# A nanobody against a teleost longin domain-containing protein

The starting design is a 125-residue nanobody that sits side-on against a longin domain-containing protein from Teleostei, using both its CDR3 loop and its framework. All structures and binding outcomes here are computed, and none has been measured. Numbering runs sequentially along each chain and follows no antibody scheme.

Target: MSLILFALVVRVRDGLPLSASTDFQHNPELQERKQQLRTISKALSLFPDRGVVKGHDLNIYFLSSEGVSYMSVCDARLPAAMAFCFLEDLRWEFTAHMDNAKVALAARPYPFLEFGM

Starting nanobody: QVQLVESGGGLVQAGGSLRLSCAASGRGFILKSAGWFRQAPGKEREFVAAITWSSGSTYYADSVKGRFTISRDNAKNTVYLQMNSLKPEDTAVYYCAAPVRDLENPDAPYVEIYWGQGTQVTVSS

In silico complex, binder last:
């Protein structure tokens, strides 16, 4: 059982989704938290670079760096340090494979599907 | 730990004004910023306005610029939204949101974001 339930990589300026986990679990609470994650993702420039939105059972974590934000929905039992370690690892993998100029110029959602999560 | 409580919503005729308040209360926190979002029935929640706590810099959605003014009172941990020239399209539940630093976890390299429960604004034509 994974405590990391969903991950999304977005462009900070407009919230354009760049990559997402393909893990599919139909869970009403997860769907509600994913909707809230999308609300936050469209307003990331208004928040500090690292944040947590605590929920009853599921927390949203995000880490923004150099115009890209790495976001996840995690079980609340996952220690915050572990959630941010995951996001830092995701950042390292994404930046190792992506050019900042290509990210800034992307016009459609999910242009980096080959990246995969 | 931190609670955000909105007030000031209600029914108003088009062209009228309302002032919303959002008070942050609790123990051991410092506000980093505060803002307002709104959600009309059947629509996604959208950004309205925000203010940074230390500098007082303000930000507005294009749809409310010139009509809405956000302000804060640092001493009361309260953010305000003055809404003038209201339109039926402004009808929504207005939610306060605030990133805070939790002083009970002072070494955390992140902020915690809190949301209020919302206050209804209804603008009749």
């Amino acid at each position: 059982m994974s405590l990391i339930l969903f991950a999304l990589v977005v462009r900070v300026r407009d919230g354009l989704p760049l990559s997402a986990s393909t893990d599919f679990q139909h869970n009403p609470e997860l769907q509600e938290r994913k909707q809230q994650l999308r609300t936050i993702s469209k307003a990331l420039s208004l928040f500090p670079d690292r944040g947590v939105v605590k929920g009853h059972d599921l927390n949203i974590y995000f880490l923004s760096s150099e115009g890209v934000s790495y976001m996840s929905v995690c079980d609340a039992r996952l220690p915050a340090a572990m959630a941010f370690c995951f996001l830092e690892d995701l950042r390292w993998e994404f930046t190792a494979h992506m050019d900042n100029a290509k990210v800034a110029l992307a016009a459609r959602p999910y242009p980096f599907l080959e990246f995969g999560m | 730990q931190v609670q955000l409580v909105e007030s000031g919503g209600g029914l108003v005729q088009a062209g009228g004004s309302l002032r919303l308040s959002c008070a942050a209360s609790g123990r051991g926190f410092i506000l980093k910023s505060a803002g307002w979002f709104r959600q009309a029935p059947g629509k996604e929640r959208e950004f309205v306005a925000a203010i940074t706590w230390s500098s007082g810099s303000t930000y507005y959605a294009d749809s409310v610029k010139g009509r809405f003014t956000i302000s804060r009172d640092n001493a009361k941990n309260t953010v305000y939204l003055q809404m003038n020239s209201l339109k039926p399209e402004d009808t929504a539940v207005y939610y306060c949101a605030a990133p805070v630093r939790d002083l009970e976890n002072p070494d955390a390299p992140y902020v915690e974001i809190y949301w209020g429960q919302g206050t209804q604004v209804t603008v009749s034509s």

CDR3 runs alongside a target strand, with the backbones of binder Val111 and Ile113 hydrogen-bonded to target Arg50 and Val52. Around this pairing, the binder's Tyr110 and Ile113 meet largely hydrophobic surfaces, its Pro99 rests on the target's Phe47–Pro48 loop, and its Glu112 forms a salt bridge with target Lys54. Framework residues Phe37, Glu44, Arg45 and Phe47 cover a neighbouring target helix.

Each mutant is made from, and compared with, the incumbent, the best design so far.

## p.Tyr59Gln + p.Ile113Gln

This pair is predicted to weaken binding greatly. In the incumbent, CDR2 Tyr59 leans on target Leu46, and Ile113 packs against target Phe47, Val53 and Phe62. The mutant has no reliable modelled pose. A polar amide is probably a poor fit among those three hydrophobic side chains, though the two mutations are not separated here.

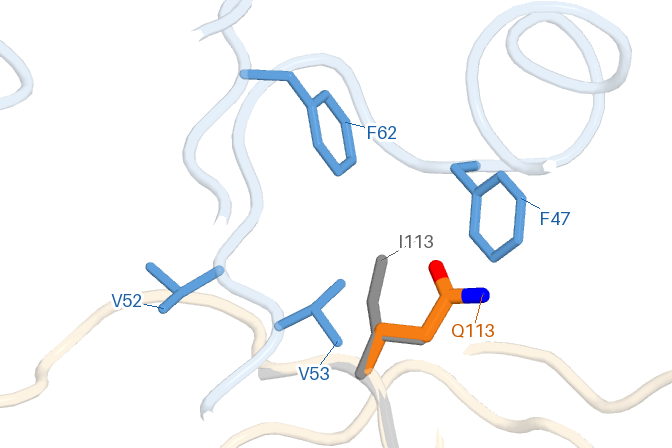
p.Ile113Gln overlaid on the earlier pose, with the old side chain gray, the new one orange, and target Phe47, Val52, Val53 and Phe62 blue. Throughout, dashed lines are the polar contacts of just the one model drawn; only those that persist from model to model count as bonds in the text.

## p.Gly28Asn + p.Ser33Asn

Together these CDR1 mutations are predicted to weaken binding. Position 28 makes no lasting contact as either residue. Ser33 only grazes target Leu46, whereas Asn33 hydrogen-bonds to its backbone. The contacts do not explain the loss, and an extra hydrogen bond evidently guarantees nothing.

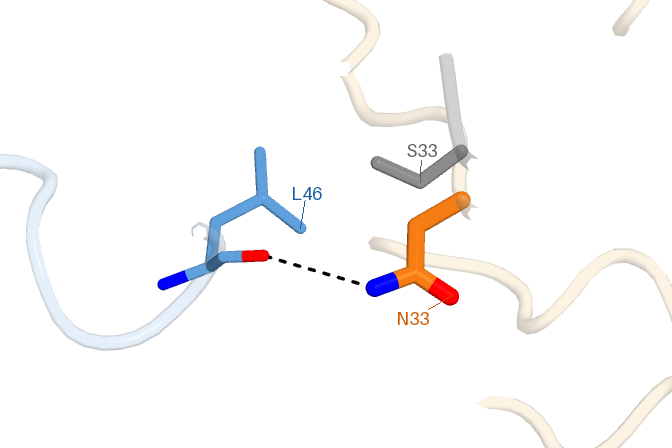
p.Ser33Asn beside target Leu46.

## p.Tyr110Trp + p.Glu112Asp

Predicted binding is much weaker with these two CDR3 substitutions, and the nanobody cannot be placed with confidence. Tyr110 normally lies against target Arg50, Val52, Ala80 and Phe84, while Glu112 reaches target Lys54. Both mutations preserve chemical class but alter geometry: the indole may be too bulky, or aspartate, one methylene shorter, may fall short of the lysine.

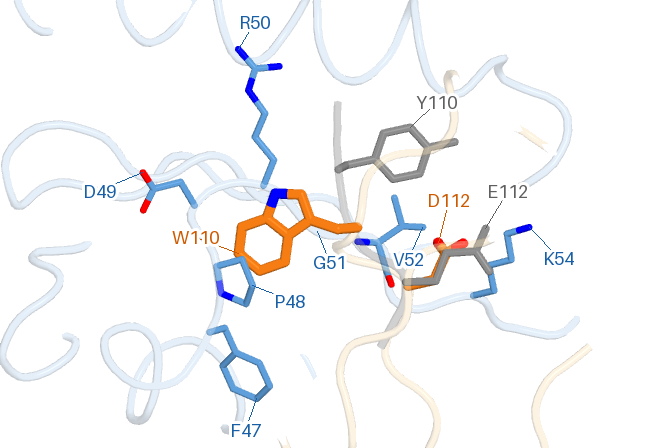
p.Tyr110Trp + p.Glu112Asp overlaid on the earlier pose, near target Arg50, Val52 and Lys54.

## p.Ile113Met

On its own, p.Ile113Met is predicted to weaken binding sharply. Isoleucine fits against target Phe47, Val53 and Phe62 while its backbone pairs with Val52, but methionine yields no dependable pose. Hydrophobicity alone therefore seems insufficient. Like the earlier glutamine, methionine is flexible and lacks the β-branch that favors an extended backbone.

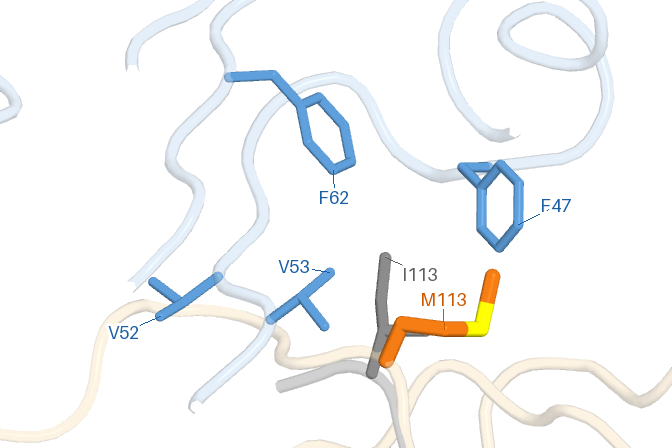
p.Ile113Met overlaid on the earlier pose, among target Phe47, Val52, Val53 and Phe62.

## p.Pro99Tyr + p.Glu112Asp

A large predicted loss of binding follows from this combination. The compact Pro99 sits on target Phe47 and Pro48, where a tyrosine may lack room, and the mutant's placement is uncertain. Aspartate again shortens the side chain facing target Lys54. It now appears in two weakened mutants, but never alone, so its share is unknown.

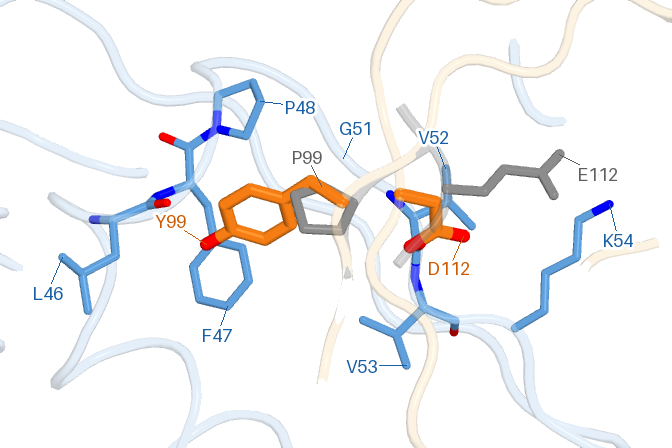
p.Pro99Tyr + p.Glu112Asp overlaid on the earlier pose, near target Phe47, Pro48 and Lys54.

## p.Pro109Asn + p.Tyr110Pro

Moving the proline along CDR3 in this way is predicted to weaken binding severely, leaving no trustworthy pose. Pro109 only brushes target Arg50, so it has little contact to lose. Proline at 110, however, removes the ring lying against target Val52, Ala80 and Phe84 and constrains the backbone just before the strand pairing. That seems the likelier cause.

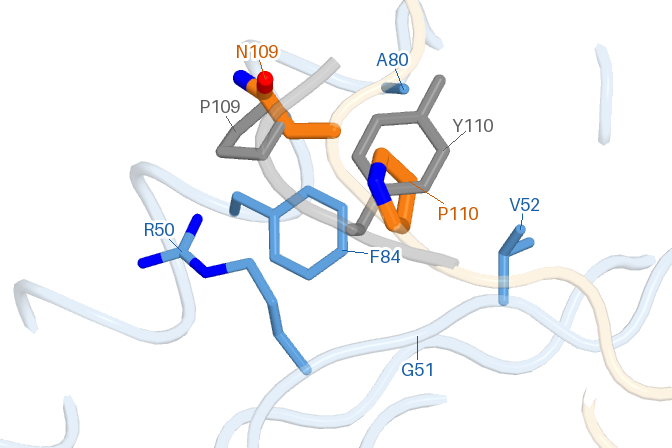
p.Pro109Asn + p.Tyr110Pro with target Arg50, Gly51, Val52, Ala80 and Phe84.

## p.Pro99Thr

This mutation is predicted to strengthen binding, and the mutant becomes the incumbent. Threonine keeps proline's contact with target Phe47 but gives up Pro48. The gains lie further along CDR3, where Ile113 adds a backbone hydrogen bond to target Lys54 and Tyr114 packs against that lysine. Removing proline's constraint may let the loop settle further along the target strand.

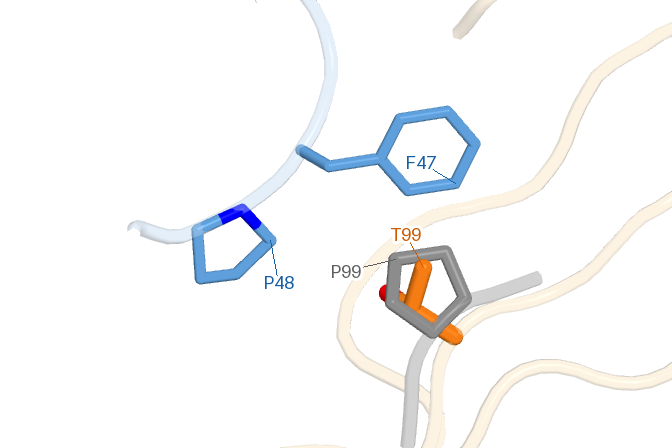
p.Pro99Thr against target Phe47 and Pro48.

## p.Tyr110Arg + p.Val111Ile

These neighbouring mutations are predicted to weaken binding heavily, and no convincing complex emerges. Val111 rests on target Pro48 and pairs through its backbone with Arg50 and Val52, which isoleucine could in principle also do. Arginine at 110 is more suspect, since it replaces an aromatic ring with a positive charge beside target Arg50.

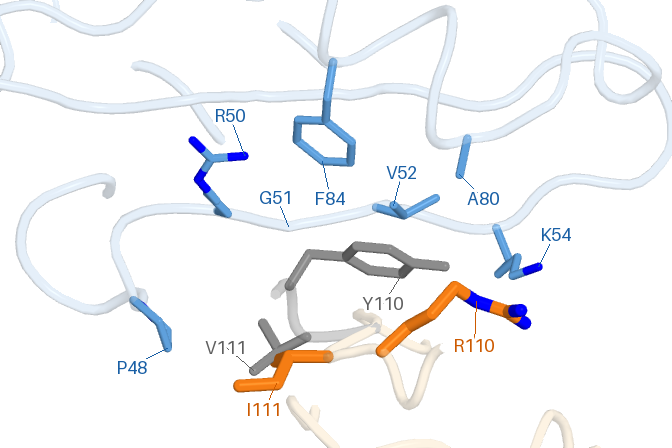
p.Tyr110Arg + p.Val111Ile overlaid on the earlier pose, near target Pro48, Arg50, Val52, Ala80 and Phe84.

## p.Tyr114Lys

Binding is predicted to weaken greatly with this single change. The incumbent's Tyr114 packs against target Lys54, whereas the mutant has no well-defined pose. Swapping a ring that can lie along a lysine for a second positive charge plausibly costs packing and adds repulsion.

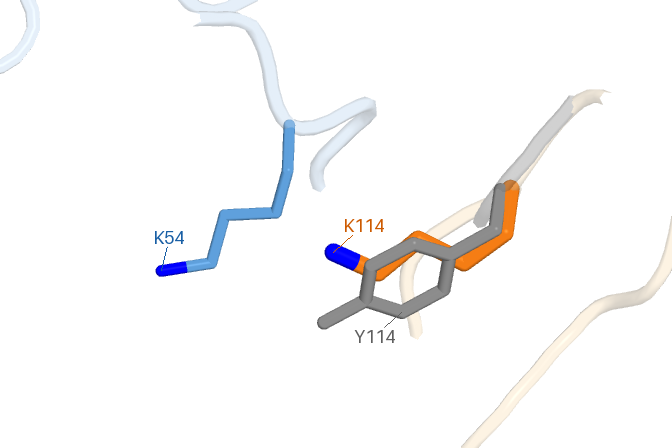
p.Tyr114Lys overlaid on the earlier pose, next to target Lys54.

## p.Tyr110Phe + p.Tyr114Thr

Replacing both tyrosines is predicted to weaken binding substantially, with no secure placement on the target. Phenylalanine keeps the ring that meets target Val52, Ala80 and Phe84 and loses only the hydroxyl, while threonine removes the ring beside target Lys54. Either could matter, so this does not establish that the hydroxyl at 110 is needed.

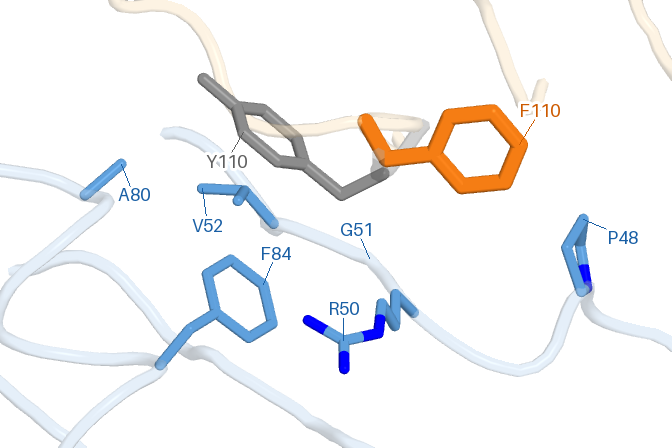
p.Tyr110Phe overlaid on the earlier pose, near target Arg50, Val52, Ala80 and Phe84.

## p.Tyr59Ala

Trimming this CDR2 side chain is predicted to strengthen binding, and Ala59 joins Thr99 in the incumbent. Tyrosine packs on target Leu46, which alanine scarcely reaches, so the contacts offer no explanation for the gain. The ring is clearly dispensable, which points toward position 113 as the problem in the earlier double glutamine mutant.

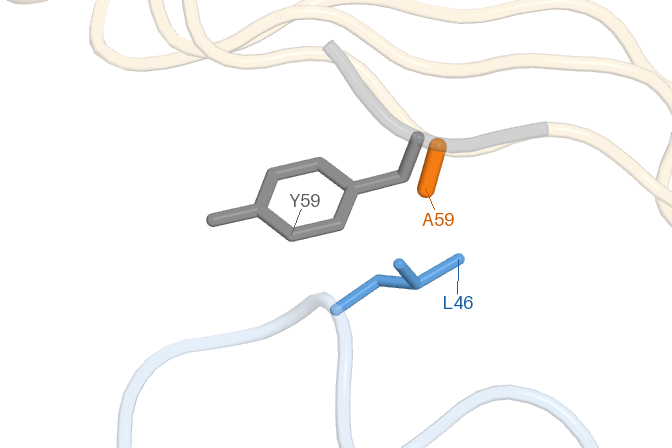
p.Tyr59Ala beside target Leu46.

## p.Glu112Gln

The neutral amide is predicted to weaken binding. Both glutamate and glutamine pack against target Lys54, and this incumbent shows no salt bridge there. With shape and contact preserved, the likely loss is the general attraction between a negative side chain and the nearby lysine.

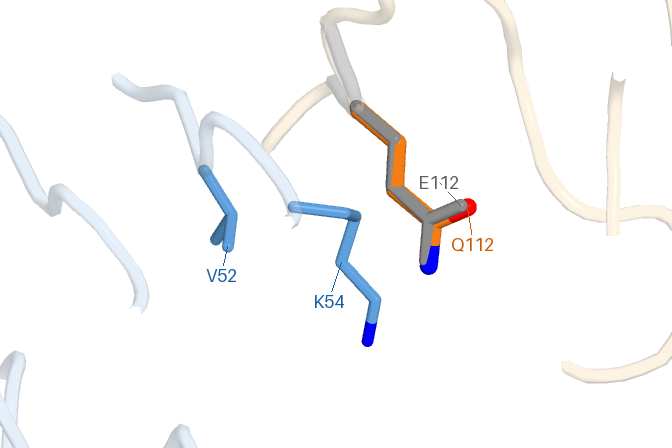
p.Glu112Gln with target Val52 and Lys54.

## p.Thr99Ala

Alanine here is predicted to weaken binding, so threonine stays. Both touch target Phe47, but the rest of the interface shifts. Binder Ser33 and Ala50 gain contacts with target Leu46, while Glu112, Ile113 and Tyr114 all lose theirs with target Lys54. Threonine thus seems to offer more than the absence of proline, perhaps because its branched side chain helps position CDR3.

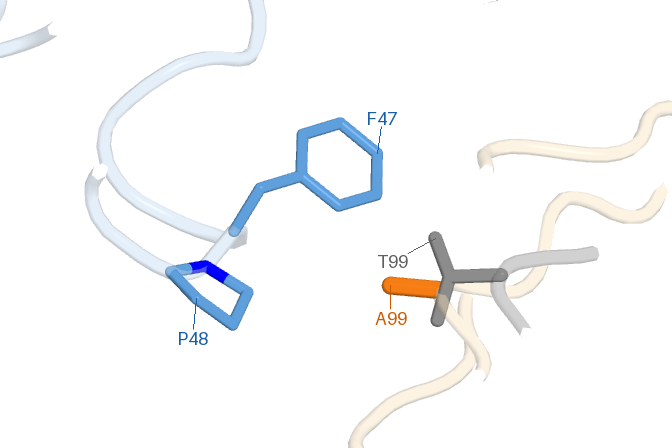
p.Thr99Ala against target Phe47 and Pro48.

## p.Pro109Asp + p.Val111Lys

This pair is predicted to strengthen binding, and both mutations enter the incumbent. Where proline hardly meets target Arg50, Asp109 packs against it and forms a salt bridge. Lys111 retains valine's contact with target Pro48 and its backbone hydrogen bonds to Arg50 and Val52.

Elsewhere, binder Phe37 gains target Phe47, and Thr99 and Ile113 gain target Pro48, while the Ile113 hydrogen bond and Tyr114 packing with target Lys54 disappear. The new salt bridge is an attractive explanation, but neither mutation is tested alone.

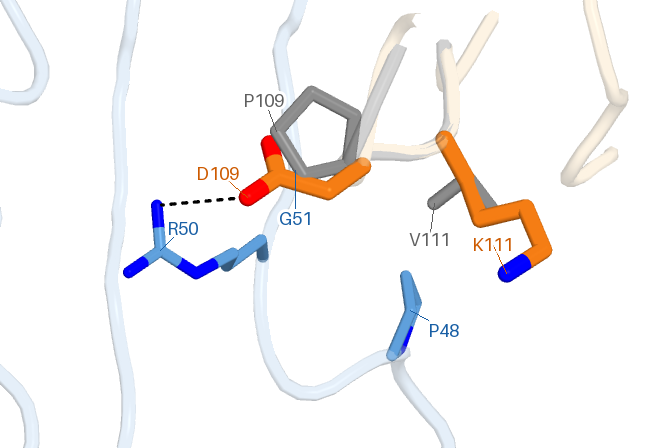
p.Pro109Asp + p.Val111Lys with target Pro48, Arg50 and Gly51.

## p.Tyr110Gly

Removing this side chain is predicted to weaken binding drastically, and the pose becomes unreliable. Glycine cannot replace tyrosine's packing against target Arg50, Val52, Ala80 and Phe84, and it may also loosen the loop. As a lone mutation, it shows directly that the modelled complex depends on this position.

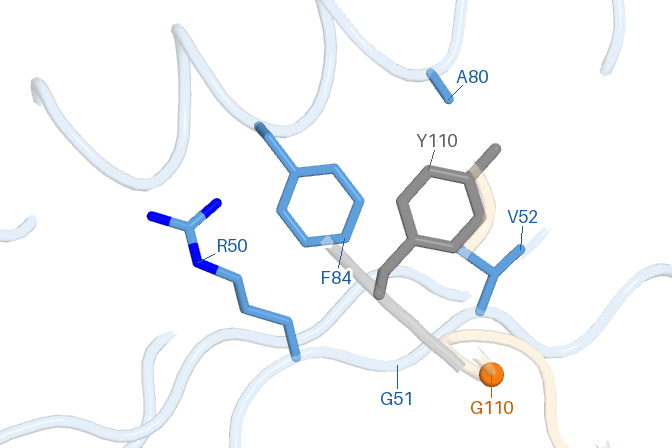
p.Tyr110Gly overlaid on the earlier pose, near target Arg50, Gly51, Val52, Ala80 and Phe84.

## The resulting design and what the target wants

The best design carries p.Tyr59Ala + p.Pro99Thr + p.Pro109Asp + p.Val111Lys. It is predicted to bind far more strongly than the starting nanobody, with a confidently modelled interface.

Final nanobody: QVQLVESGGGLVQAGGSLRLSCAASGRGFILKSAGWFRQAPGKEREFVAAITWSSGSTAYADSVKGRFTISRDNAKNTVYLQMNSLKPEDTAVYYCAATVRDLENPDADYKEIYWGQGTQVTVSS

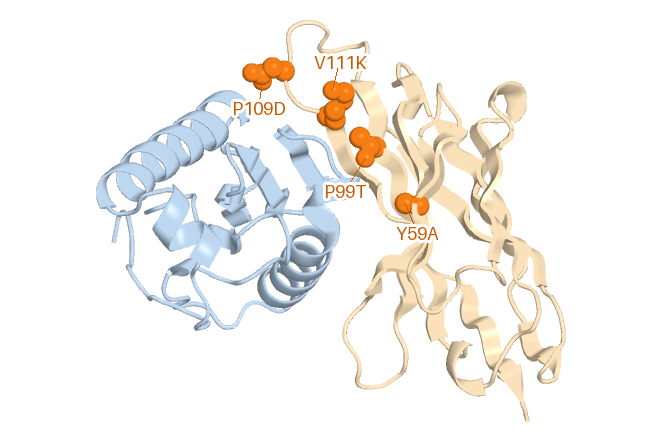
The final complex, with the target pale blue, the binder pale orange, and side chains that differ from the start as orange spheres.

The predictions favor a CDR3 that pairs its backbone with target Arg50 and Val52 and is anchored by two side chains. Binder Tyr110 supplies an aromatic ring against target Val52, Ala80 and Phe84, and Ile113 supplies a branched aliphatic group against target Phe47, Val53 and Phe62. Between them, position 111 accepts valine or, alongside Asp109, lysine.

The preferred flanking residues are acidic, with Asp109 facing target Arg50 and Glu112 facing target Lys54, both salt-bridged in the final model. Threonine is favored at 99, and alanine over tyrosine at 59. The framework contacts with the target helix, including the salt bridge from Glu44 to target Lys42, persist but are untested by mutation.

The predictions argue against replacing either anchor, even with similar chemistry, against neutralizing Glu112, and against lysine at 114. Added contact with target Leu46 brings no predicted benefit in these mutants.